Edits to a helical minibinder against a Rhodanobacter RES domain-containing protein

The starting design was a 68-residue minibinder of four helices, modelled against a RES domain-containing protein from Rhodanobacter. All structures and outcomes were computed, with each change in binding reflecting a prediction about the variant's interface rather than a measurement.

Target sequence: MRLWRLSRHASLDGRGGLFAAGRWHSQGRPVLYTATSPSGALVEVLVHLDVEPQEIPDGYRLLGVDVPDDAMNDARGEPMVGRSPNLDGSRALGDAWLRGCDSLLCRVPSAIISHTDNVLINPAHPDMTKVVLSIDEPFTFDGRLLGVVE

Starting design: RRRRRELARQVYRRLKRISIDELDKFSDPELIERFLERMAEELGADDDEKEVVEEAVRQFLYNTFNGF

Computed backbone of the complex, before any changes:
Amino acid sequence: MRLWRLSRHASLDGRGGLFAAGRWHSQGRPVLYTATSPSGALVEVLVHLDVEPQEIPDGYRLLGVDVPDDAMNDARGEPMVGRSPNLDGSRALGDAWLRGCDSLLCRVPSAIISHTDNVLINPAHPDMTKVVLSIDEPFTFDGRLLGVVE
Amino acid sequence: RRRRRELARQVYRRLKRISIDELDKFSDPELIERFLERMAEELGADDDEKEVVEEAVRQFLYNTFNGF
Repeated sequence: MRLWRLSRHASLDGRGGLFAAGRWHSQGRPVLYTATSPSGALVEVLVHLDVEPQEIPDGYRLLGVDVPDDAMNDARGEPMVGRSPNLDGSRALGDAWLRGCDSLLCRVPSAIISHTDNVLINPAHPDMTKVVLSIDEPFTFDGRLLGVVE
Repeated sequence: RRRRRELARQVYRRLKRISIDELDKFSDPELIERFLERMAEELGADDDEKEVVEEAVRQFLYNTFNGF
């Protein structure tokens, strides 16, 4: 199965989690957030940018990440699906999943678009060796996405 | 608030000029703390606003390395 990221750094080590907390992790925890489509990854990135278009840095890449199909069947997302706790609650659930390290993947609801799941990847899981960066290509935001008249 | 958004905008203006290799050094806690102090001083951020500056810096780094 192919999952999608949009970022300025192509590594699969989840190092962004060291710098800031997210919806499903506390600061200091390596974790990968992925979407199930390129457009899903784009939407999630756009809402996090929340700045003027001229302040968006260069060098974004579209990343395709291949995971084993049986890892999706073992995902720990089902206890979290349909739950939308406050950020303290969702971080506690994600932190427990990362610490327990029982599964490679965790399906979580998108806070941006209903009826949509994103997929977390635990870089510390032994099956991370089966995760492959299969697509890595330059990405340019369409000006219409950034509110530029044209 | 308008002041909060302006501080975040100014942080982004400064950080986007820094290479990814230099940004990666901020995984060192001492380096990021010194950088945050300097950034807050340069932006005229008072004690209450220092959290806004730190949040913006960390979010920029997060977006750079993780995307979302």

The binder's helix 1 faced an acidic stretch of the target around Glu52 and Glu55, while helix 2 lay beside target Arg8, Arg15 and Phe19. Helix 4 ran past the target's glycine-rich segment near Gly16, and the binder's terminal Phe68 rested against a target strand and helix.

The first trial made the edit N66S in helix 4, where Asn66 had hydrogen-bonded to the backbone of target Gly16 and Val31. Carrying N66S, the binder was predicted to bind worse than the running best, then the starting design. Serine kept only a main-chain bond to target Arg5, suggesting that asparagine's longer amide side chain fitted this site better.

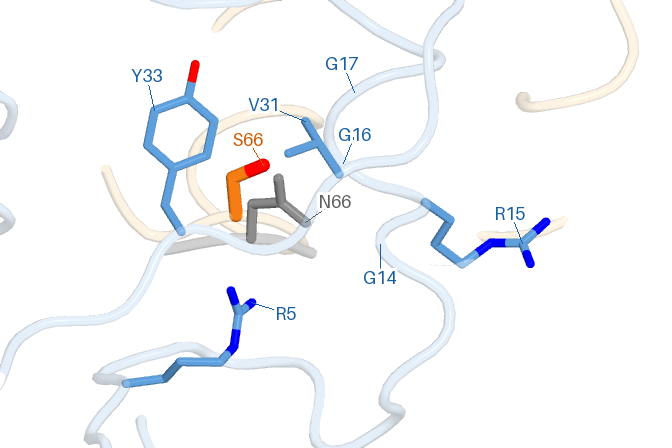
N66S near target Arg5, Gly16 and Val31, with the old side chain gray, the new one orange and target residues blue. Dashes in these pictures mark polar contacts in a single prediction; some don't hold up in repeat predictions, and the text doesn't count them.

Trial 2 combined K16A, F26L and L61I. Lys16 had formed a salt bridge with target Glu55 and contacted Gln54 and Pro57; Leu61 had rested on target Phe19, which Phe26 only grazed. The predicted outcome for engagement of the target was essentially no change, and the edits were not kept. Ala16 gave up the salt bridge, while Ile61 preserved the Phe19 contact. The lysine may have been dispensable, although a new bridge from binder Arg9 to target Asp50 could have compensated.

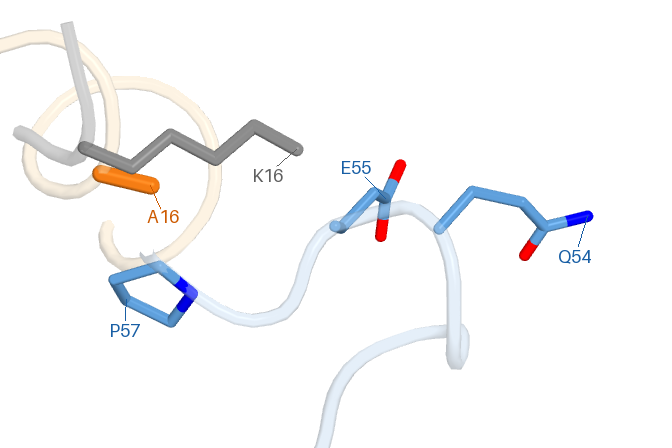
K16A beside target Gln54, Glu55 and Pro57.

Trial 3 introduced R58Q in helix 4. Arg58 had lain against target Phe19 and Gln27 and hydrogen-bonded to the Phe19 backbone. Against the target, the R58Q form performed worse than the running best in the prediction. Glutamine only brushed these residues, probably lacking the reach that let arginine both pack and donate a hydrogen bond.

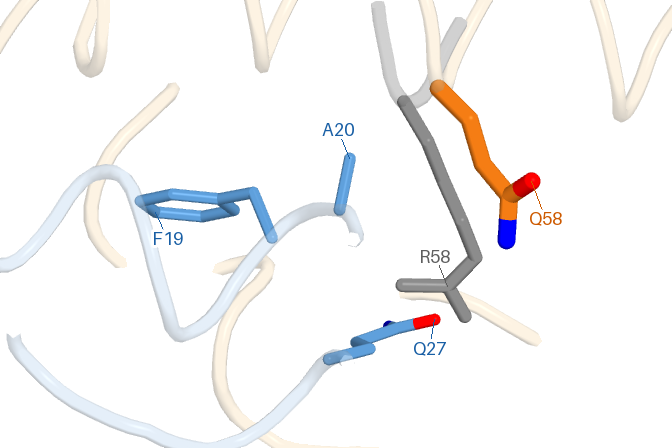
R58Q beside target Phe19, Ala20 and Gln27.

In trial 4, Y12N replaced a helix 1 tyrosine that had leaned on target Val51. The variant was predicted to bind less avidly than the running best. Asn12 hydrogen-bonded to target Asp50, but the Val51 contact disappeared and binder Arg9 and Arg13 lost packing. An exposed polar bond was apparently a poor exchange for a ring covering a nonpolar side chain.

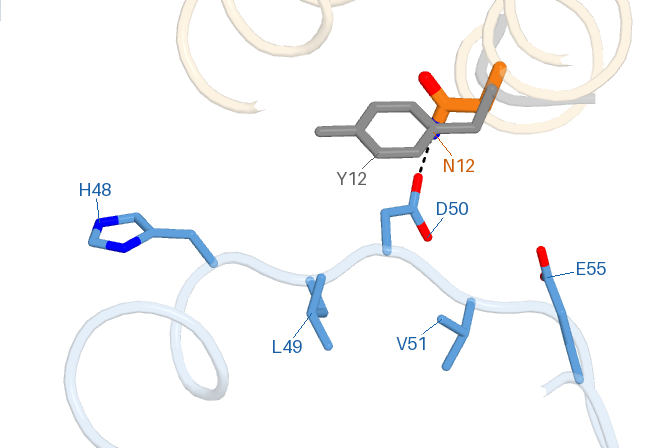
Y12N near target Leu49, Asp50 and Val51.

Trial 5 joined T64A, F65N and F68R. Thr64 had paired its backbone with target Arg8 and His9; Phe65 had contacted target His9, Arg15 and Phe19; and Phe68 had nestled among target Tyr33, Thr34, Ala35, Ala41, Glu44 and Val45. With these edits, the binder was expected to underperform the running best by far. No reliable binding arrangement emerged. Exchanging both rings for polar groups plausibly removed much of the buried surface, though no edit could be blamed individually.

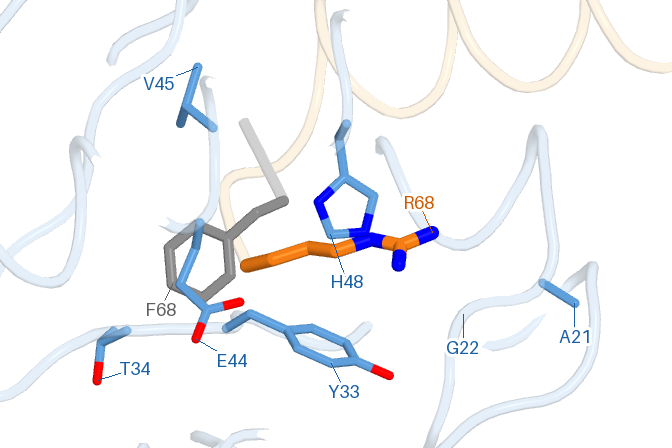
F68R near target Tyr33, Glu44 and Val45, with the variant laid onto the earlier design's pose.

Trial 6 comprised R58Q, F65T and G67L. Arg58 and Phe65 had both contacted target Phe19, and Gly67 had lightly touched target Leu6, Ser7 and Val45. Together, the edits made predicted binding far worse, and the binder could not be placed with confidence. R58Q had already been unfavorable alone; losing the ring at 65 and crowding a glycine position may have added to the cost.

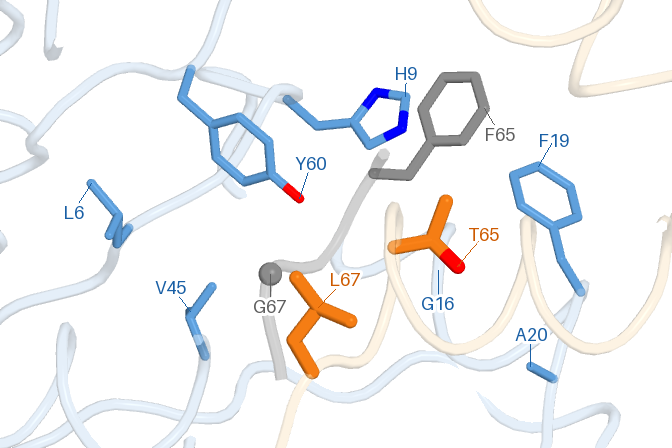
F65T and G67L near target Leu6, His9, Phe19 and Val45.

Trial 7 tested D24E, Y62N and N66T. Asp24 had formed a salt bridge with target Arg15, Tyr62 had covered target Gly16, Gly17, Ala20 and His25, and Asn66 had bonded to the target backbone. Carrying these edits, the binder was predicted to bind far worse than the running best. Glu24 kept its bridge but approached the like-charged target Asp13, Asn62 retained only Ala20, and Thr66 lost the bond to Val31. Charge repulsion and reduced packing could both have contributed.

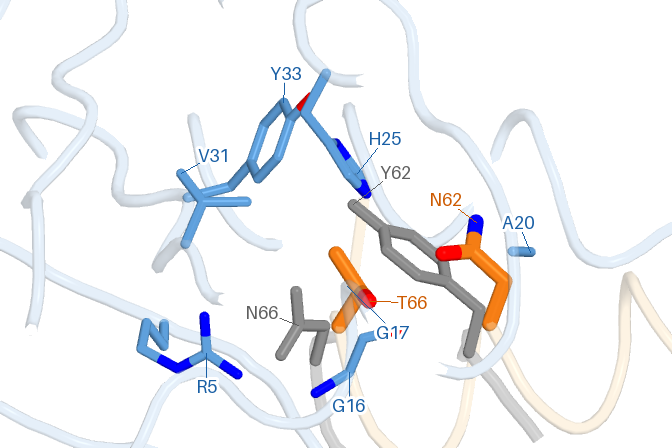
N66T and Y62N near target Gly16, Ala20, His25 and Val31.

Trial 8 brought together S27M, R58V and T64D. Ser27 and Arg58 had flanked target Phe19, and Thr64 had adjoined target Arg8 and His9. The computed outcome for engagement was a large loss, with no dependable model of the complex. Valine cannot supply arginine's side-chain hydrogen bond, and aspartate may have disturbed the backbone pairing, but these explanations remained conjectures.

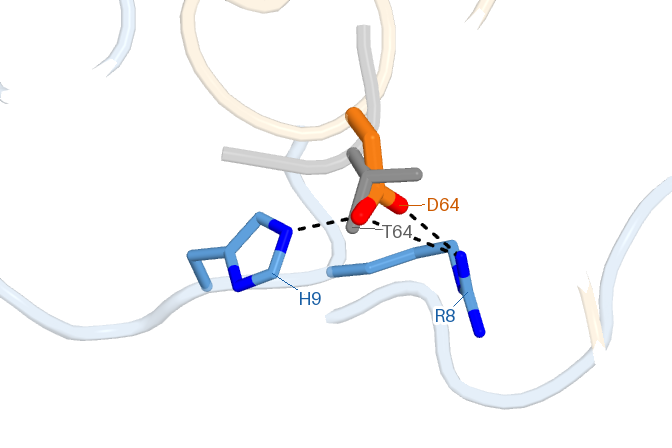
T64D beside target Arg8 and His9.

Trial 9 combined K16A, L31V and N66Q. Lys16 had bridged to target Glu55, Leu31 in helix 3 had no persistent target contact, and Asn66 had bonded to target Gly16 and Val31. This form was predicted to perform worse than the running best. Gln66 still reached Val31 and also contacted target Arg5 and Tyr33, but binder Thr64 lost its backbone bond to target Arg8. The longer amide may have displaced the helix end, although L31V could have altered the binder's own packing.

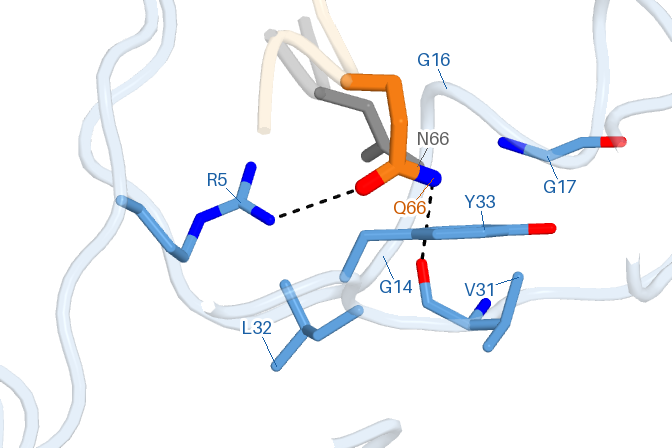
N66Q near target Arg5, Gly16, Val31 and Tyr33.

Trial 10 made D24Q, T64L and F65V, at positions that had bridged to target Arg15, paired with target Arg8 and His9, and rested on target His9, Arg15 and Phe19, respectively. The variant was modelled as binding far less avidly than the running best, and its placement was uncertain. Neutralizing the aspartate and shrinking the phenylalanine may together have loosened the hold around Arg15.

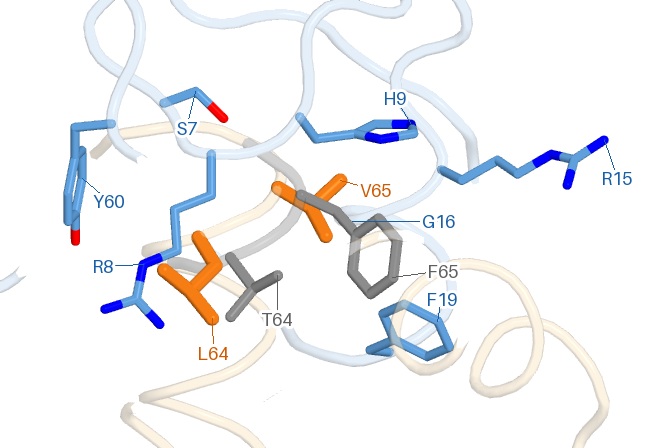
F65V and T64L near target Arg8, His9, Arg15 and Phe19.

Trial 11 introduced R9M, L23T and F68M. Arg9 had formed a salt bridge with target Glu52, Leu23 had skimmed target Arg8 and Phe19, and Phe68 had occupied the site by target Tyr33. With these included, the binder was expected to fall far short of the running best. Met9 could not keep the bridge, Thr23 made no lasting contact, and Met68 reached target Asn118 but lost Ala35, Ala41 and Val45. A flexible methionine probably filled that site less well than a ring, though its share of the loss was unresolved.

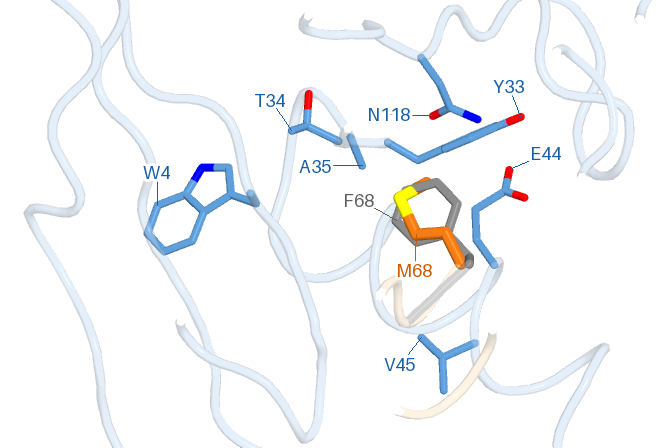
F68M near target Tyr33, Ala35, Val45 and Asn118.

In trial 12, Q59Y replaced a helix 4 glutamine that had made only glancing contact with target His48. The edit made predicted binding worse. Tyr59 settled on target Ala20, while binder Arg9 lost packing on target Glu52. These small shifts did not clearly explain the result.

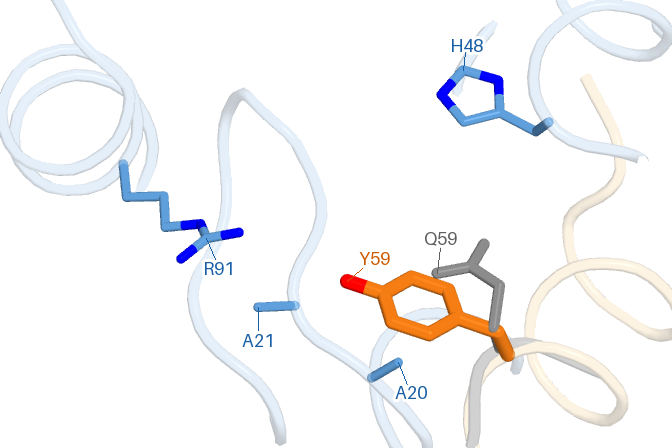
Q59Y near target Ala20, Ala21 and His48.

Trial 13 made Y62F, removing the hydroxyl from the ring that had covered target Gly16, Gly17, Ala20 and His25. Carrying Y62F, the binder was predicted to bind better, and it became the running best. Phe62 kept Gly16, Ala20 and His25 and gained target Tyr33, while binder Asn66 shifted from Gly16 toward Tyr33. The site seemed to suit a wholly nonpolar ring, perhaps because the hydroxyl had been buried without a partner.

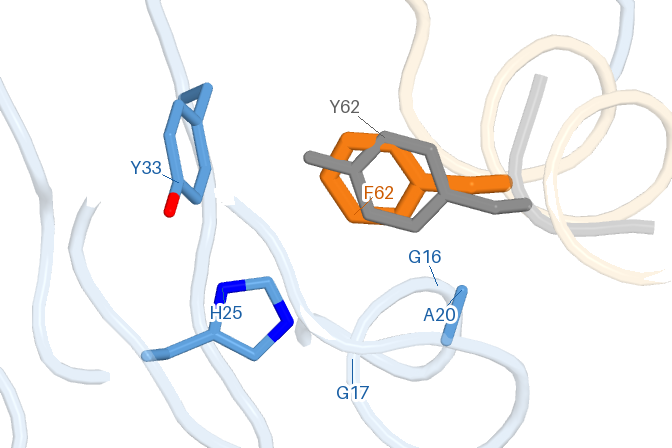
Y62F among target Gly16, Ala20, His25 and Tyr33.

Trial 14 added Q59R, F60M and N66S to the Y62F design, in which Gln59 had contacted target His48, Phe60 target Pro57, and Asn66 target Arg5 and Tyr33. The predicted effect on engagement was a large loss. Ser66 bonded extensively to the target backbone from Gly14 to Gly17, but Arg59 only brushed His48 and Met60 left Pro57. The added hydrogen bonds apparently did not offset lost packing and the loss of salt bridges from binder Arg5 and Arg9.

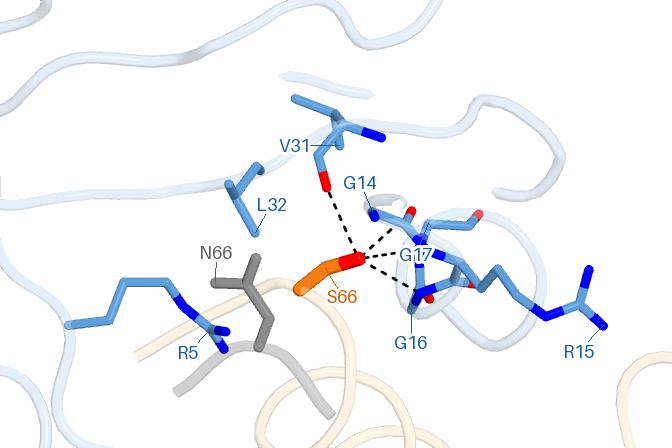
N66S near target Arg5, Gly14, Gly16 and Val31.

Trial 15 combined R13I, K16I and F62G. Arg13 had bridged to target Glu55, Lys16 had contacted target Gln54 through Pro57, and Phe62 had filled the site by target His25. This form performed far worse than the running best in the prediction. The isoleucines made no polar contacts, and Gly62 scarcely met the target. Removing the ring likely left a gap, and glycine may also have destabilized helix 4.

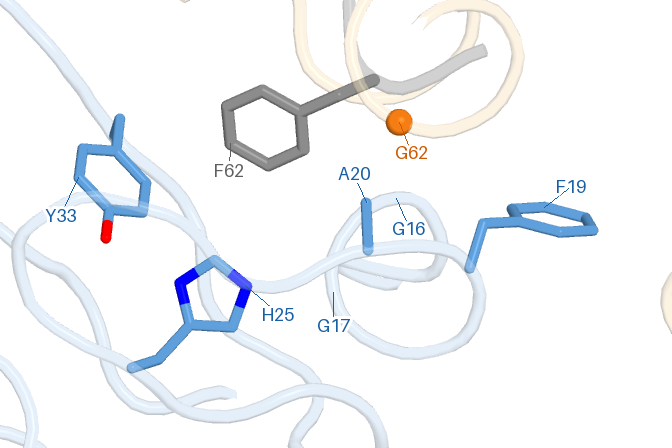
F62G near target Gly16, Ala20, His25 and Tyr33.

Trial 16 tested R9H, S27Y and L61R. Arg9 had bridged to target Glu52, Ser27 had touched target Leu18 and Phe19, and Leu61 had rested on Phe19. The variant was predicted to bind far less avidly than the running best, and no trustworthy arrangement was found. Histidine is shorter than arginine and mostly uncharged, while a bulky ring and a new charge may have fitted poorly around Phe19.

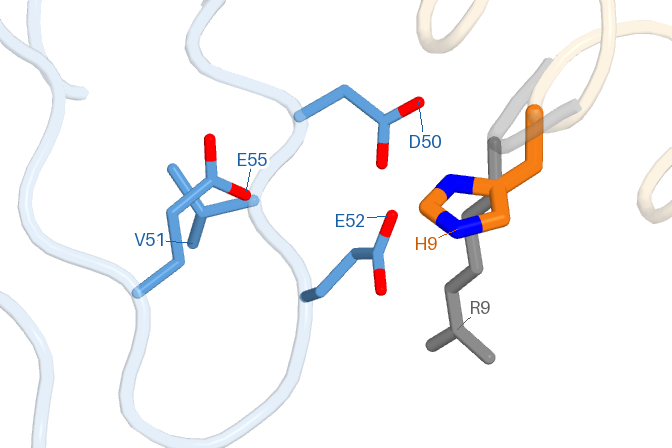
R9H near target Asp50, Glu52 and Glu55.

Trial 17 introduced K16A, S27I and N63E. Lys16 had contacted target Gln54 through Pro57, Ser27 had touched target Leu18 and Phe19, and Asn63 had hydrogen-bonded to target Tyr60. With these edits, the binder was expected to outbind the running best, and all three were carried forward. Ala16 rested on Pro57, Ile27 presented a nonpolar surface to Leu18 and Phe19, and Glu63 kept the Tyr60 bond. Binder Tyr12 also reached Pro57, and Arg9 bridged to target Asp50. Better hydrophobic matching was a plausible cause, but no edit was isolated.

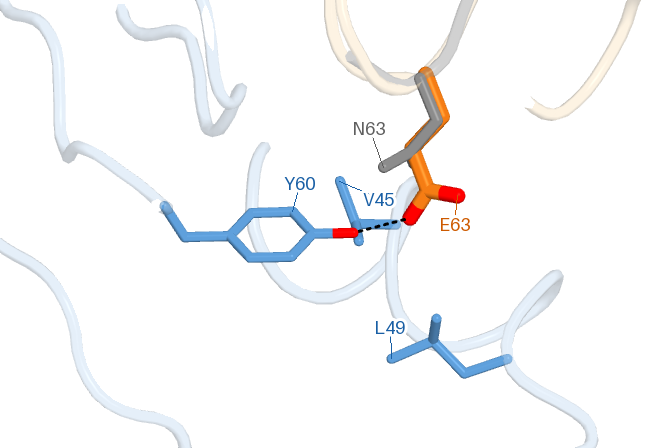
N63E near target Val45, Leu49 and Tyr60.

Trial 18 applied E63L, T64I and F68L to that design. Glu63 had bonded to target Tyr60, Thr64 had paired with target Arg8 and His9, and Phe68 had lain among target Tyr33, Thr34, Ala35, Glu44 and Asn118. The edits made predicted binding far worse. Leu63 and Ile64 found new packing, but the bonds to Tyr60 and His9 disappeared, and Leu68 no longer reached Ala35 or Asn118. Extra hydrophobic contact seemed unable to replace those specific interactions.

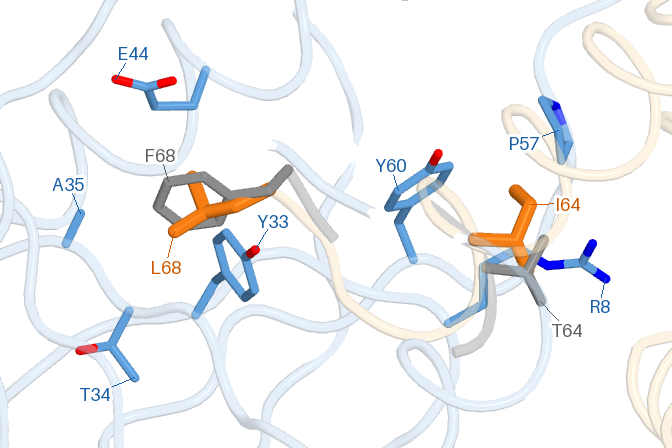
F68L and T64I near target Arg8, Tyr33, Ala35 and Tyr60.

Trial 19 combined I20V, T64V and N66S. Ile20 had lain on target Arg8, Thr64 had paired with target Arg8 and His9, and Asn66 had contacted target Arg5 and Tyr33. Carrying these edits, the binder was predicted to bind far worse than the running best. Val20 stayed on Arg8 and Ser66 again bonded widely to the target backbone, but Val64 traded the backbone pairing for a bond to target Ser7. Because valine resembles threonine in shape, the hydroxyl may have helped position this segment, though N66S had also been unfavorable alone.

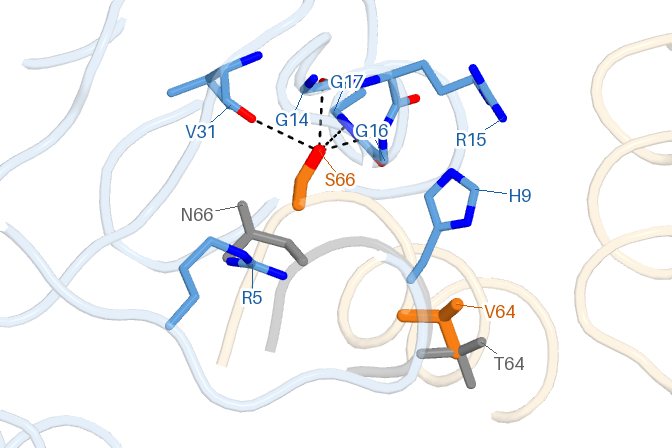
N66S and T64V near target Arg5, His9, Gly16 and Val31.

The best design overall was that of trial 17, carrying K16A, S27I, Y62F and N63E. Its interface was modelled with confidence, and it was predicted to bind far better than the starting design.

Final design: RRRRRELARQVYRRLARISIDELDKFIDPELIERFLERMAEELGADDDEKEVVEEAVRQFLFETFNGF

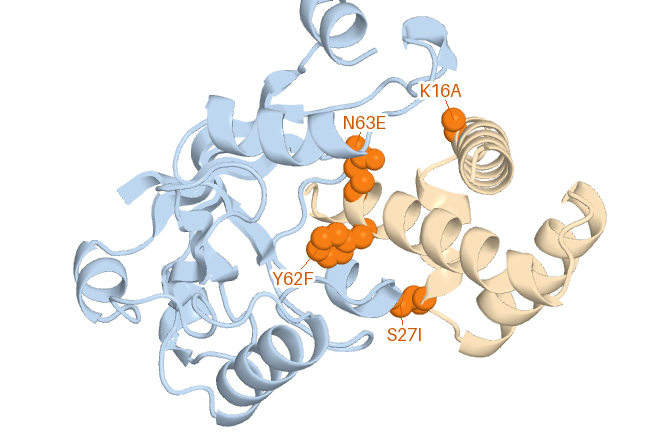
The whole final complex, with the target pale blue, the binder pale orange and side chains that differ from the start as orange spheres.

The predictions favored an interface carried by the binder's helix 4 and tail. Single edits supported phenylalanine at 62 against target Ala20, His25 and Tyr33, arginine at 58 reaching the target Phe19 backbone, and asparagine at 66. They also favored tyrosine at 12 over target Val51, and glutamine over tyrosine at 59. Combined edits pointed, less directly, to keeping Thr64 paired with target Arg8 and His9, Phe65 against target Phe19, and Phe68 in the site by target Tyr33 and Ala35.

Around this core, the best model placed nonpolar Ile27 and Leu61 on target Phe19, a small Ala16 by target Pro57, and Glu63 as a hydrogen-bond acceptor for target Tyr60. Binder Arg5, Arg9 and Arg13 met the acidic target Asp50 and Glu55, and binder Asp24 met target Arg15. The predictions argued against replacing the rings at 12, 62, 65 and 68 with smaller or polar groups, shortening Arg58, or changing Thr64 or Asn66, even where the substitute made new contacts.